# Mutating a minibinder against a Microgenomates Nudix hydrolase domain

The target was a Nudix hydrolase domain-containing protein from the Microgenomates group.

Target sequence: MKKVATSAGGIFVKKDKDKIYLLLLKYTYIRGLGFLKGHIEKDETTEQAAIREIKEEAGLEDVKIVKKIGKVVRNTVEKNGEEVTKTIHLFLMSTSEFNHQQSEEEYDWFEYELAISRMAYKEDAEFLRKIRKNILELK

Starting binder sequence: DELSEALRDLARRLDEMSPKEAAREFRRLEAAYGAEAFFEAFRRVVAPGGGVPEPSEELRERMQRFLVSLFFDKR

Computed backbone of the complex, before any changes:
């Protein structure tokens, strides 16, 4: 029986003129992109885990959930070689204090269509395509 | 080089291996050659025009998925 693992994370959206940008994780040594996320801990809701992980990863104190936008499910292999079905709950988020770290190697803003082409997992790219309506509806 | 050829050989056998067997082999190569050399060779093997014979697009995707899940996407 395959193991299951559950993670939660968030997506920040920035509109600049007619372009939409997403804050995404850059994987070291490769050109792949991923969502900012982490494992849900004991006694956390998915919302609590998403906020905690974003605060930890992005160094933000003021993180708010705008809405839940869905989940991604993918089959992966953990460090010990064990097969895992991973579910990733994703939320649109906002912050009043976002400090863009231009020299940070871990994450940056990527234009929406470029982001879709660069996601390391095809399931993540498909998720970005599926949430287009939610992203376009943000003010 | 030896590492790139080992990676191509492993890629050709990937469909015949369990995920645990594949993970063990990739990790063994990473441990033997070191992270920087391993990932540099991995990028060369999965890139378009990266080897003779080249992996198919499906095989490239599967190898990239293994690399990301085993070494980078740990959360």
């Amino acid at each position: 029986m395959k193991k299951v693992a559950t993670s939660a994370g968030g997506i920040f959206v920035k509109k600049d003129k007619d372009k939409i940008y997403l804050l995404l994780l850059k994987y070291t040594y490769i050109r792949g992109l991923g969502f900012l996320k982490g494992h849900i801990e004991k006694d956390e809701t998915t919302e609590q885990a998403a906020i905690r992980e974003i605060k930890e990863e992005a160094g933000l104190e003021d993180v708010k959930i705008v809405k839940k936008i869905g989940k991604v499910v993918r089959n992966t292999v953990e460090k010990n070689g064990e097969e895992v079905t991973k579910t990733i709950h994703l939320f649109l988020m906002s912050t009043s204090e976002f400090n863009h770290q231009q020299s940070e190697e871990e994450y940056d803003w990527f234009e929406y269509e470029l982001a879709i082409s660069r996601m390391a997992y095809k399931e993540d790219a498909e998720f970005l395509r599926k949430i287009r309506k939610n992203i376009l509806e943000l003010k | 080089d030896e590492l790139s050829e080992a990676l191509r050989d492993l890629a050709r056998r990937l469909d015949e291996m369990s995920p645990k067997e594949a993970a063990r082999e990739f990790r063994r190569l990473e441990a033997a050659y070191g992270a920087e050399a391993f990932f540099e060779a991995f990028r060369r093997v999965v890139a378009p025009g990266g080897g003779v014979p080249e992996p198919s697009e499906e095989l490239r995707e599967r190898m990239q998925r293994f690399l990301v899940s085993l070494f980078f996407d740990k959360r």

All structures here were computed, and every outcome reflects a prediction about the interface rather than a measured affinity.

Round 1. R65E, in binder helix 4, left predicted binding about level with the baseline, the best design so far, which at this point was the starting sequence. R65 had rested against target Y121 and formed a salt bridge with target E123. E65 kept the Y121 contact and hydrogen-bonded to the backbone of target K122, but placed its negative charge near E123. Binder R75 also lost touch with target G38. The new hydrogen bond may have offset the charge penalty, and the salt bridge appeared dispensable. The baseline kept R65.

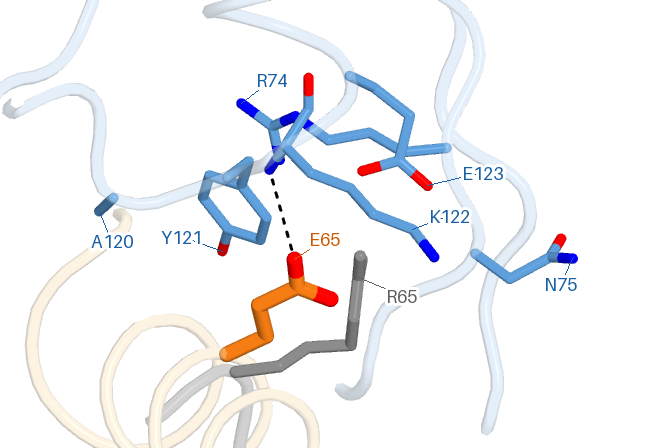
R65E near target Y121, K122 and E123, with the old side chain in gray, the new one in orange and target residues in blue. Each close-up shows one of several predicted models, with close polar atoms joined by dashes; a bond that most other predictions lack is treated as absent in the text.

Round 2. A23L, in helix 2, was predicted to bind worse than the baseline. A23 had only grazed target G81, and with leucine there the binder could not be placed reliably on the target. A plausible reading was that the gap beside this target turn had room for a methyl group but not for a longer, branched side chain. A23 stayed.

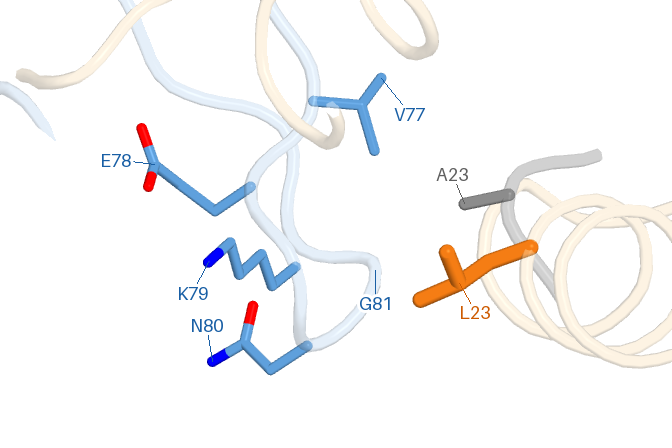
A23L beside target K79, N80 and G81.

Round 3. R27Y+S69L scored about the same as the baseline. In helix 2, R27 had lain along target K79 and hydrogen-bonded to its backbone; Y27 bonded instead to the backbone of target V77 and touched E78 and K79. In helix 4, S69 had contacted target T76, whereas L69 spread across R74, N75, T76 and Y121, with a backbone hydrogen bond to Y121. Binder A23, D73 and R75 picked up contacts, but P19 lost target E83 and F66 lost target V77. The gains and losses may have cancelled, and neither mutation was kept.

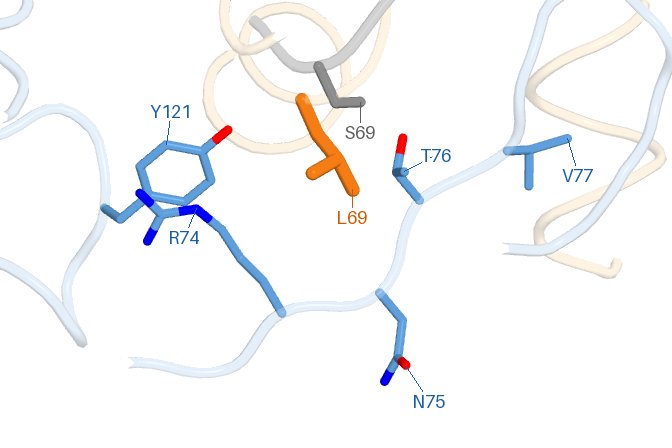
S69L among target R74, N75, T76, V77 and Y121.

Round 4. With E36R+L70I, predicted affinity rose. E36, in helix 3, had made no consistent contact, while R36 just reached target Y29. L70, in helix 4, had only skimmed target V77, E78 and K79, whereas I70 settled against E78 and K79. Binder D73 gained a backbone hydrogen bond to target K86, and F72 lost target Y29. Isoleucine branches closer to the backbone and may have fitted the nonpolar stems of E78 and K79 better, although the gain could not be assigned to either mutation alone. Both entered the baseline.

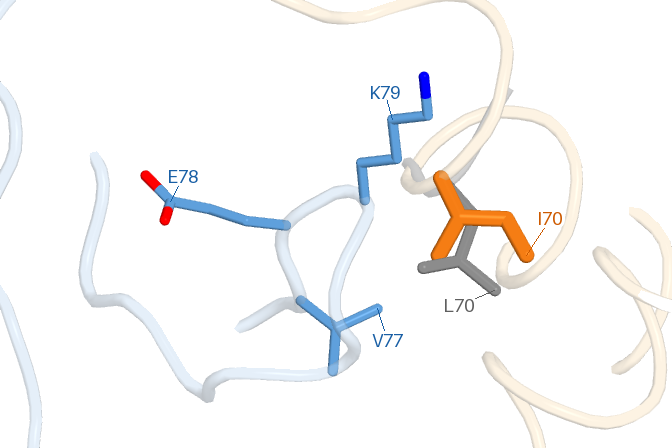
L70I next to target V77, E78 and K79.

Round 5. V68F+F72L, both in helix 4, was predicted to weaken binding severely. V68 had sat among target Y27, I30, A120 and Y121, with F72 alongside against Y27, T28 and I30. The variant gave no dependable model of the complex. Moving aromatic bulk from one position to the other could have crowded the valine site while underfilling the phenylalanine site, so hydrophobicity alone seemed insufficient. The pair was dropped.

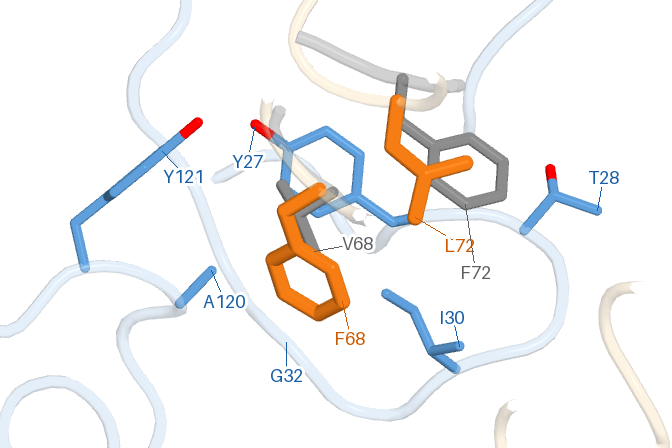
V68F+F72L with target Y27, T28, I30, A120 and Y121.

Round 6. K20T+A23H, both in helix 2, scored far below the baseline. K20 had leaned on target G81, and A23 had lightly touched K79, N80 and G81. No clear binding arrangement emerged afterward. A histidine ring at 23 fitted the crowding explanation from round 2, but the shorter threonine could also have lost the reach of K20. Neither was carried forward.

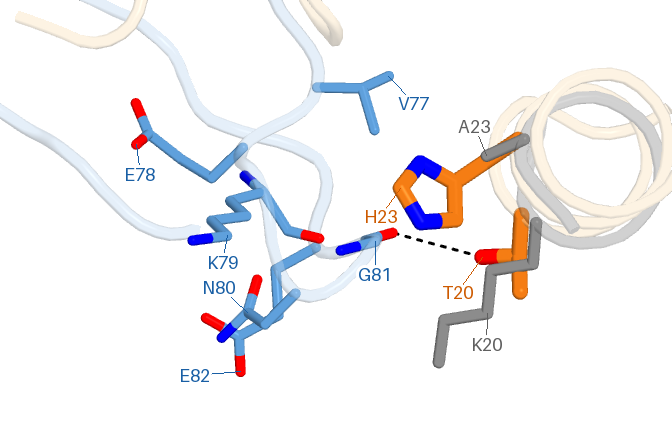
K20T+A23H along target K79, N80, G81 and E82.

Round 7. Predicted affinity fell sharply with R43V+Q64S. In the baseline, R43 in helix 3 had only brushed target Y29, and Q64 in helix 4 had only brushed target G32. The variant's position on the target was uncertain. Both replacements shortened the side chain and are less favorable in a helix, but such faint contacts did not explain so large a loss. The baseline was unchanged.

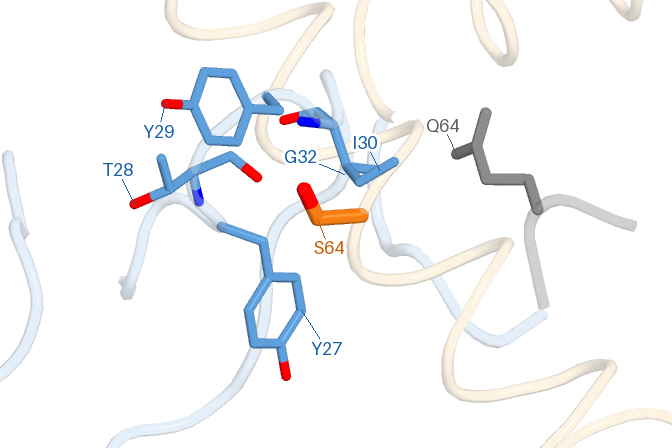
Q64S near target Y29, I30 and G32, with the variant superimposed on the baseline's pose.

Round 8. F39Y, in helix 3, was predicted to bind much worse. F39 had rested against target Y29, and adding just a hydroxyl group left no reliable complex. The ring's tip may have occupied a snug, nonpolar space, either at the interface or within the binder, where a hydroxyl had no room or no hydrogen-bond partner. F39 was retained.

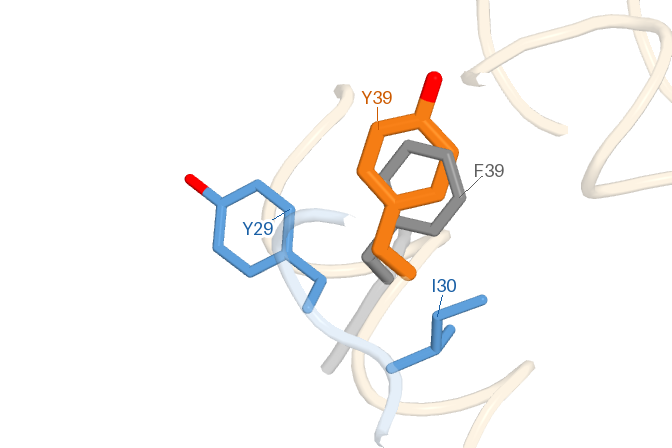
F39Y beside target Y29 and I30.

Round 9. V68L, in helix 4, scored well below the baseline, by a large margin. Valine had fitted among target Y27, I30, A120 and Y121, while the leucine variant had no well-defined placement. This single mutation suggested that the site could not accommodate even a modestly longer hydrophobic side chain, in keeping with round 5. V68 remained.

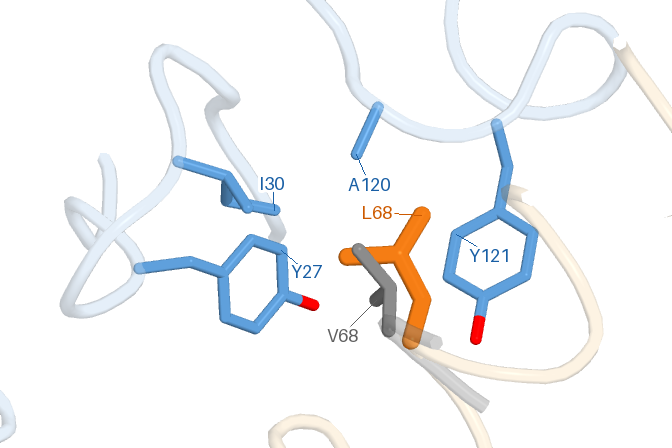
V68L among target Y27, I30, A120 and Y121.

Round 10. A23L+R36Q brought a large drop in predicted affinity. The light contacts of A23 with target K79, N80 and G81, and of R36 with target Y29, gave way to an unresolved binding mode. A23L alone had been unfavorable on the earlier baseline, so it probably contributed, and the effect of R36Q remained unknown. Both were discarded.

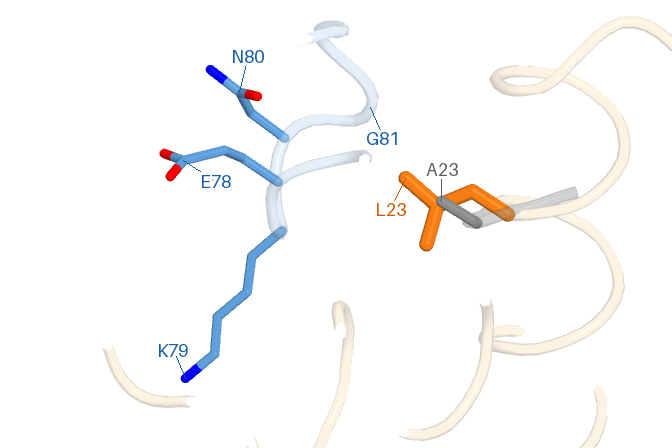
A23L facing target E78, K79, N80 and G81.

Round 11. P19S+S69D was predicted to strengthen binding. In helix 2, S19 preserved the proline's contacts with target V77 and E83 and added a hydrogen bond to E83, which proline cannot donate. In the baseline, S69 had touched target V77 and hydrogen-bonded to Y121. D69 kept both, reached T76 and hydrogen-bonded to the V77 backbone, a natural partner for a carboxylate because a strand can expose an amide NH. Binder E61 gained a salt bridge with target K122, while F42 lost target I30, V68 lost target Y27, and D73 lost its hydrogen bond to Y121. The new polar contacts plausibly outweighed these losses, though their separate shares were unknown. The pair joined the baseline.

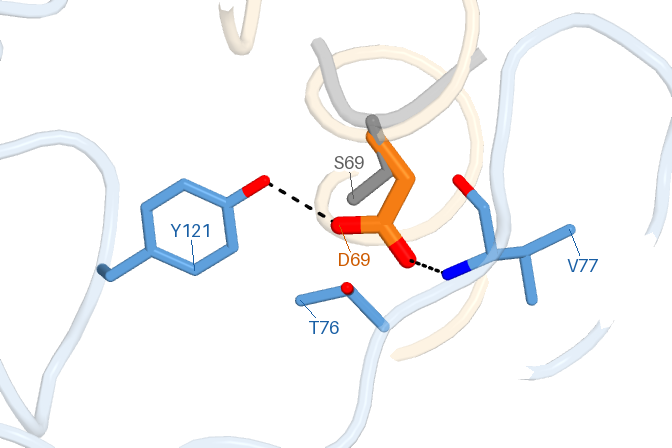
S69D with target T76, V77 and Y121.

Round 12. R36E+I70R was predicted to bind far worse than the updated baseline. R36 had by then been lying against target Y29, and I70 against target V77 and K79. The variant could not be positioned with any certainty. R70 would have brought a positive charge toward K79 in place of a compact hydrophobic group, and E36 undid part of round 4. Either could have mattered, and neither was adopted.

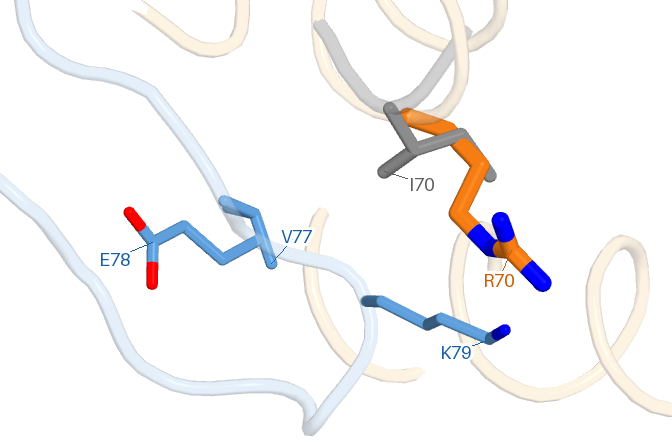
I70R near target V77, E78 and K79.

Round 13. F66A, in helix 4, scored far below the baseline. F66 had covered target V77, but A66 made no lasting contact with the target, and binder I70 lost V77 too. The large ring therefore seemed both to bury this valine and to help hold I70 against it. F66 was kept.

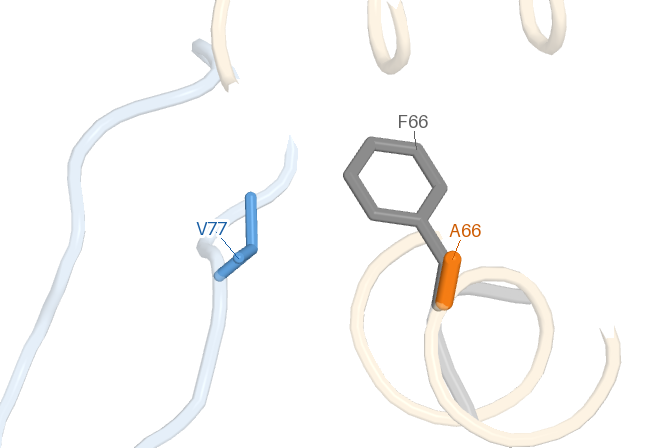
F66A opposite target V77.

Round 14. For F39I+R75I, predicted affinity fell steeply. F39 had contacted target Y29, and R75, the binder's last residue, had made a backbone hydrogen bond to target S7. The modelled complex became unreliable. Round 8 had already shown position 39 to be sensitive, so losing the ring was a reasonable suspect. Isoleucine at 75 also removed a charge that had paired with target E53 and E57 in the starting design. The causes could not be separated, and the baseline stood.

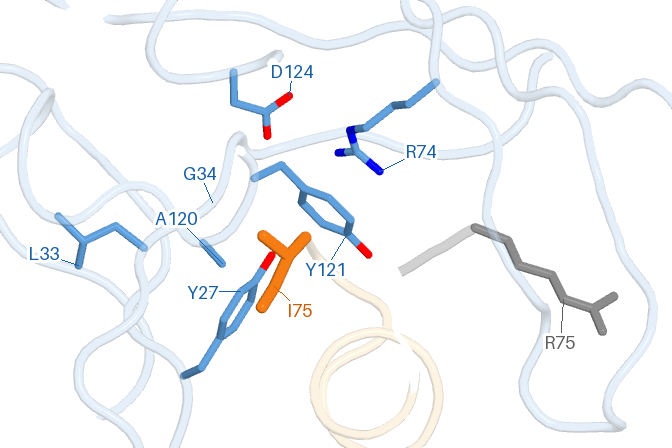
R75I with target Y27, L33, G34, R74 and Y121, shown with the variant overlaid on the baseline's pose.

Round 15. D69W+D73A was predicted to weaken binding greatly. D69 had hydrogen-bonded to target Y121 and the V77 backbone. D73, in the C-terminal tail, had formed salt bridges with target K37, R74 and K86 and touched Y121. No trustworthy arrangement was found for the variant. Alanine could not balance that cluster of positive charge, and tryptophan put a bulky ring in place of a small hydrogen-bond acceptor. Both were plausible causes, and both aspartates stayed.

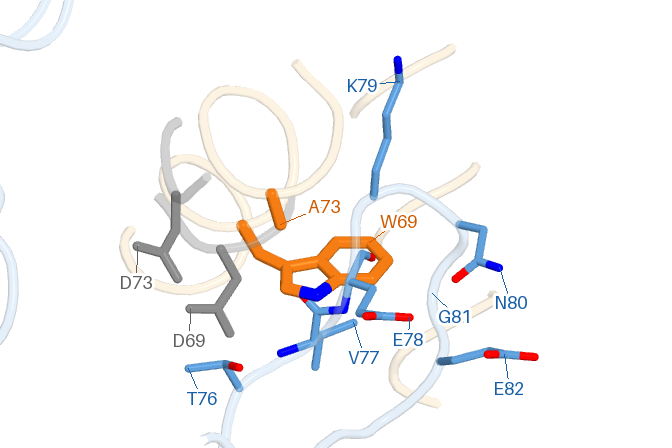
D69W+D73A with target T76, V77, E78 and K79, after aligning the variant to the baseline's pose.

Round 16. A23Q+R65L scored much lower than the baseline. A23 had again sat just within reach of target K79, N80 and G81. R65 had touched target Y121, paired with E123 and hydrogen-bonded to the N75 backbone. The variant lacked a settled binding mode. Leucine could make neither polar interaction, but round 1 had tolerated glutamate at 65, whereas every enlargement of A23 had accompanied a loss. Crowding at 23 was thus a candidate, though not isolated here. Neither mutation was retained.

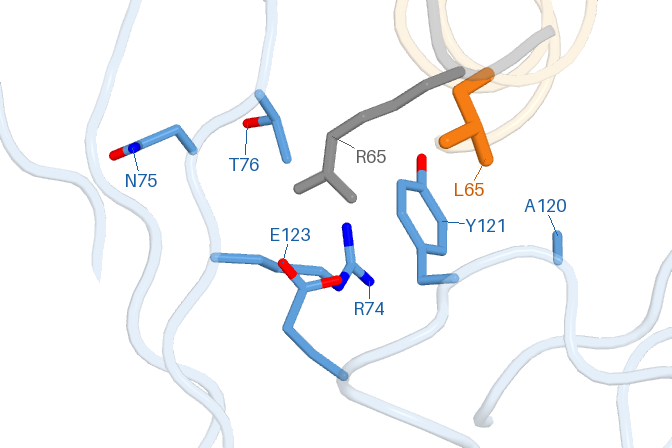
R65L beside target N75, Y121 and E123.

Round 17. K74Q, in the tail, was predicted to bind better. K74 had no persistent target contact in the baseline, and in the starting design it had lain close to the like-charged target K79. Q74 rested against K79 and made a backbone hydrogen bond to target H39, although binder E61 lost its salt bridge with target K122. Removing the positive charge probably let the tail settle nearer this basic surface. K74Q became part of the baseline.

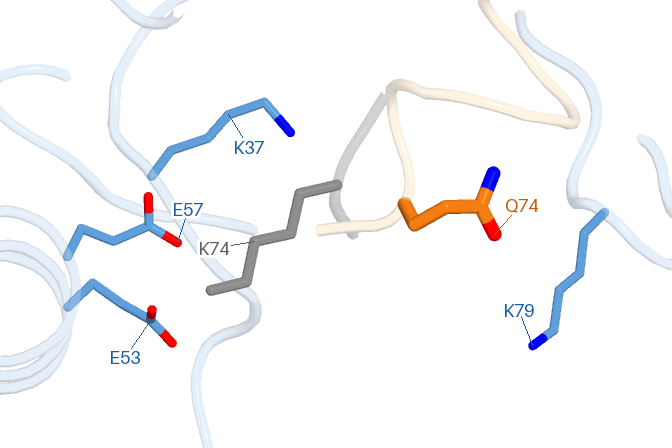
K74Q with target K37, E53, E57 and K79.

Round 18. L14F, in helix 1, scored above the baseline. Neither leucine nor phenylalanine made steady contact with the target, but binder F39, Q64 and V68 all gained contact with target I30. The effect was presumably indirect, with the larger ring adjusting how the binder's helices fitted together and presented those residues. L14F was kept.

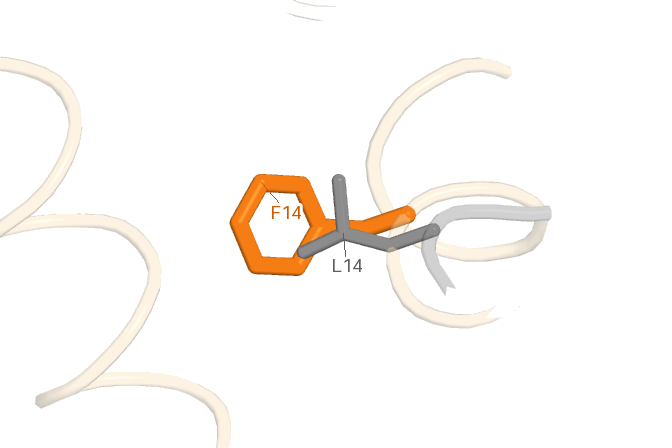
L14F in the binder, with no target residue near enough to be drawn.

The best design was the one from round 18, carrying L14F+P19S+E36R+S69D+L70I+K74Q. It was predicted to bind far better than the starting design, and its interface was modelled with confidence.

Final binder sequence: DELSEALRDLARRFDEMSSKEAAREFRRLEAAYGARAFFEAFRRVVAPGGGVPEPSEELRERMQRFLVDIFFDQR

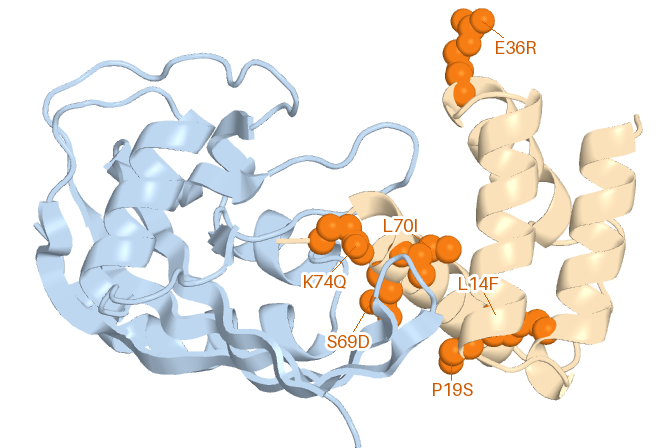
The whole final complex, with the target in pale blue, the binder in pale orange and side chains that differ from the start as orange spheres.

The predictions favored closely fitted nonpolar side chains on two target surfaces. The patch formed by target Y27, Y29, I30, A120 and Y121 took binder F39, V68 and F72, with R36 beside Y29. The stretch from target V77 to K79 took binder F66 and I70. Single mutations gave the firmest evidence, supporting phenylalanine at 39 and 66, valine at 68 and a small alanine at 23. Away from the interface, phenylalanine was preferred to leucine at 14.

Around these surfaces, the predictions favored matched polar groups, although most were tested only in pairs. Binder S19 bonded to target E83, D69 to target Y121 and the V77 backbone, D73 to the basic cluster of target K37, R74 and K86, and R75 to target E57. Neutral glutamine suited position 74 beside target K79. The predictions argued against added bulk at 23 or 68, a hydroxyl on the ring at 39, truncation at 66 and, more tentatively, positive charge near target K79 at 70 or 74.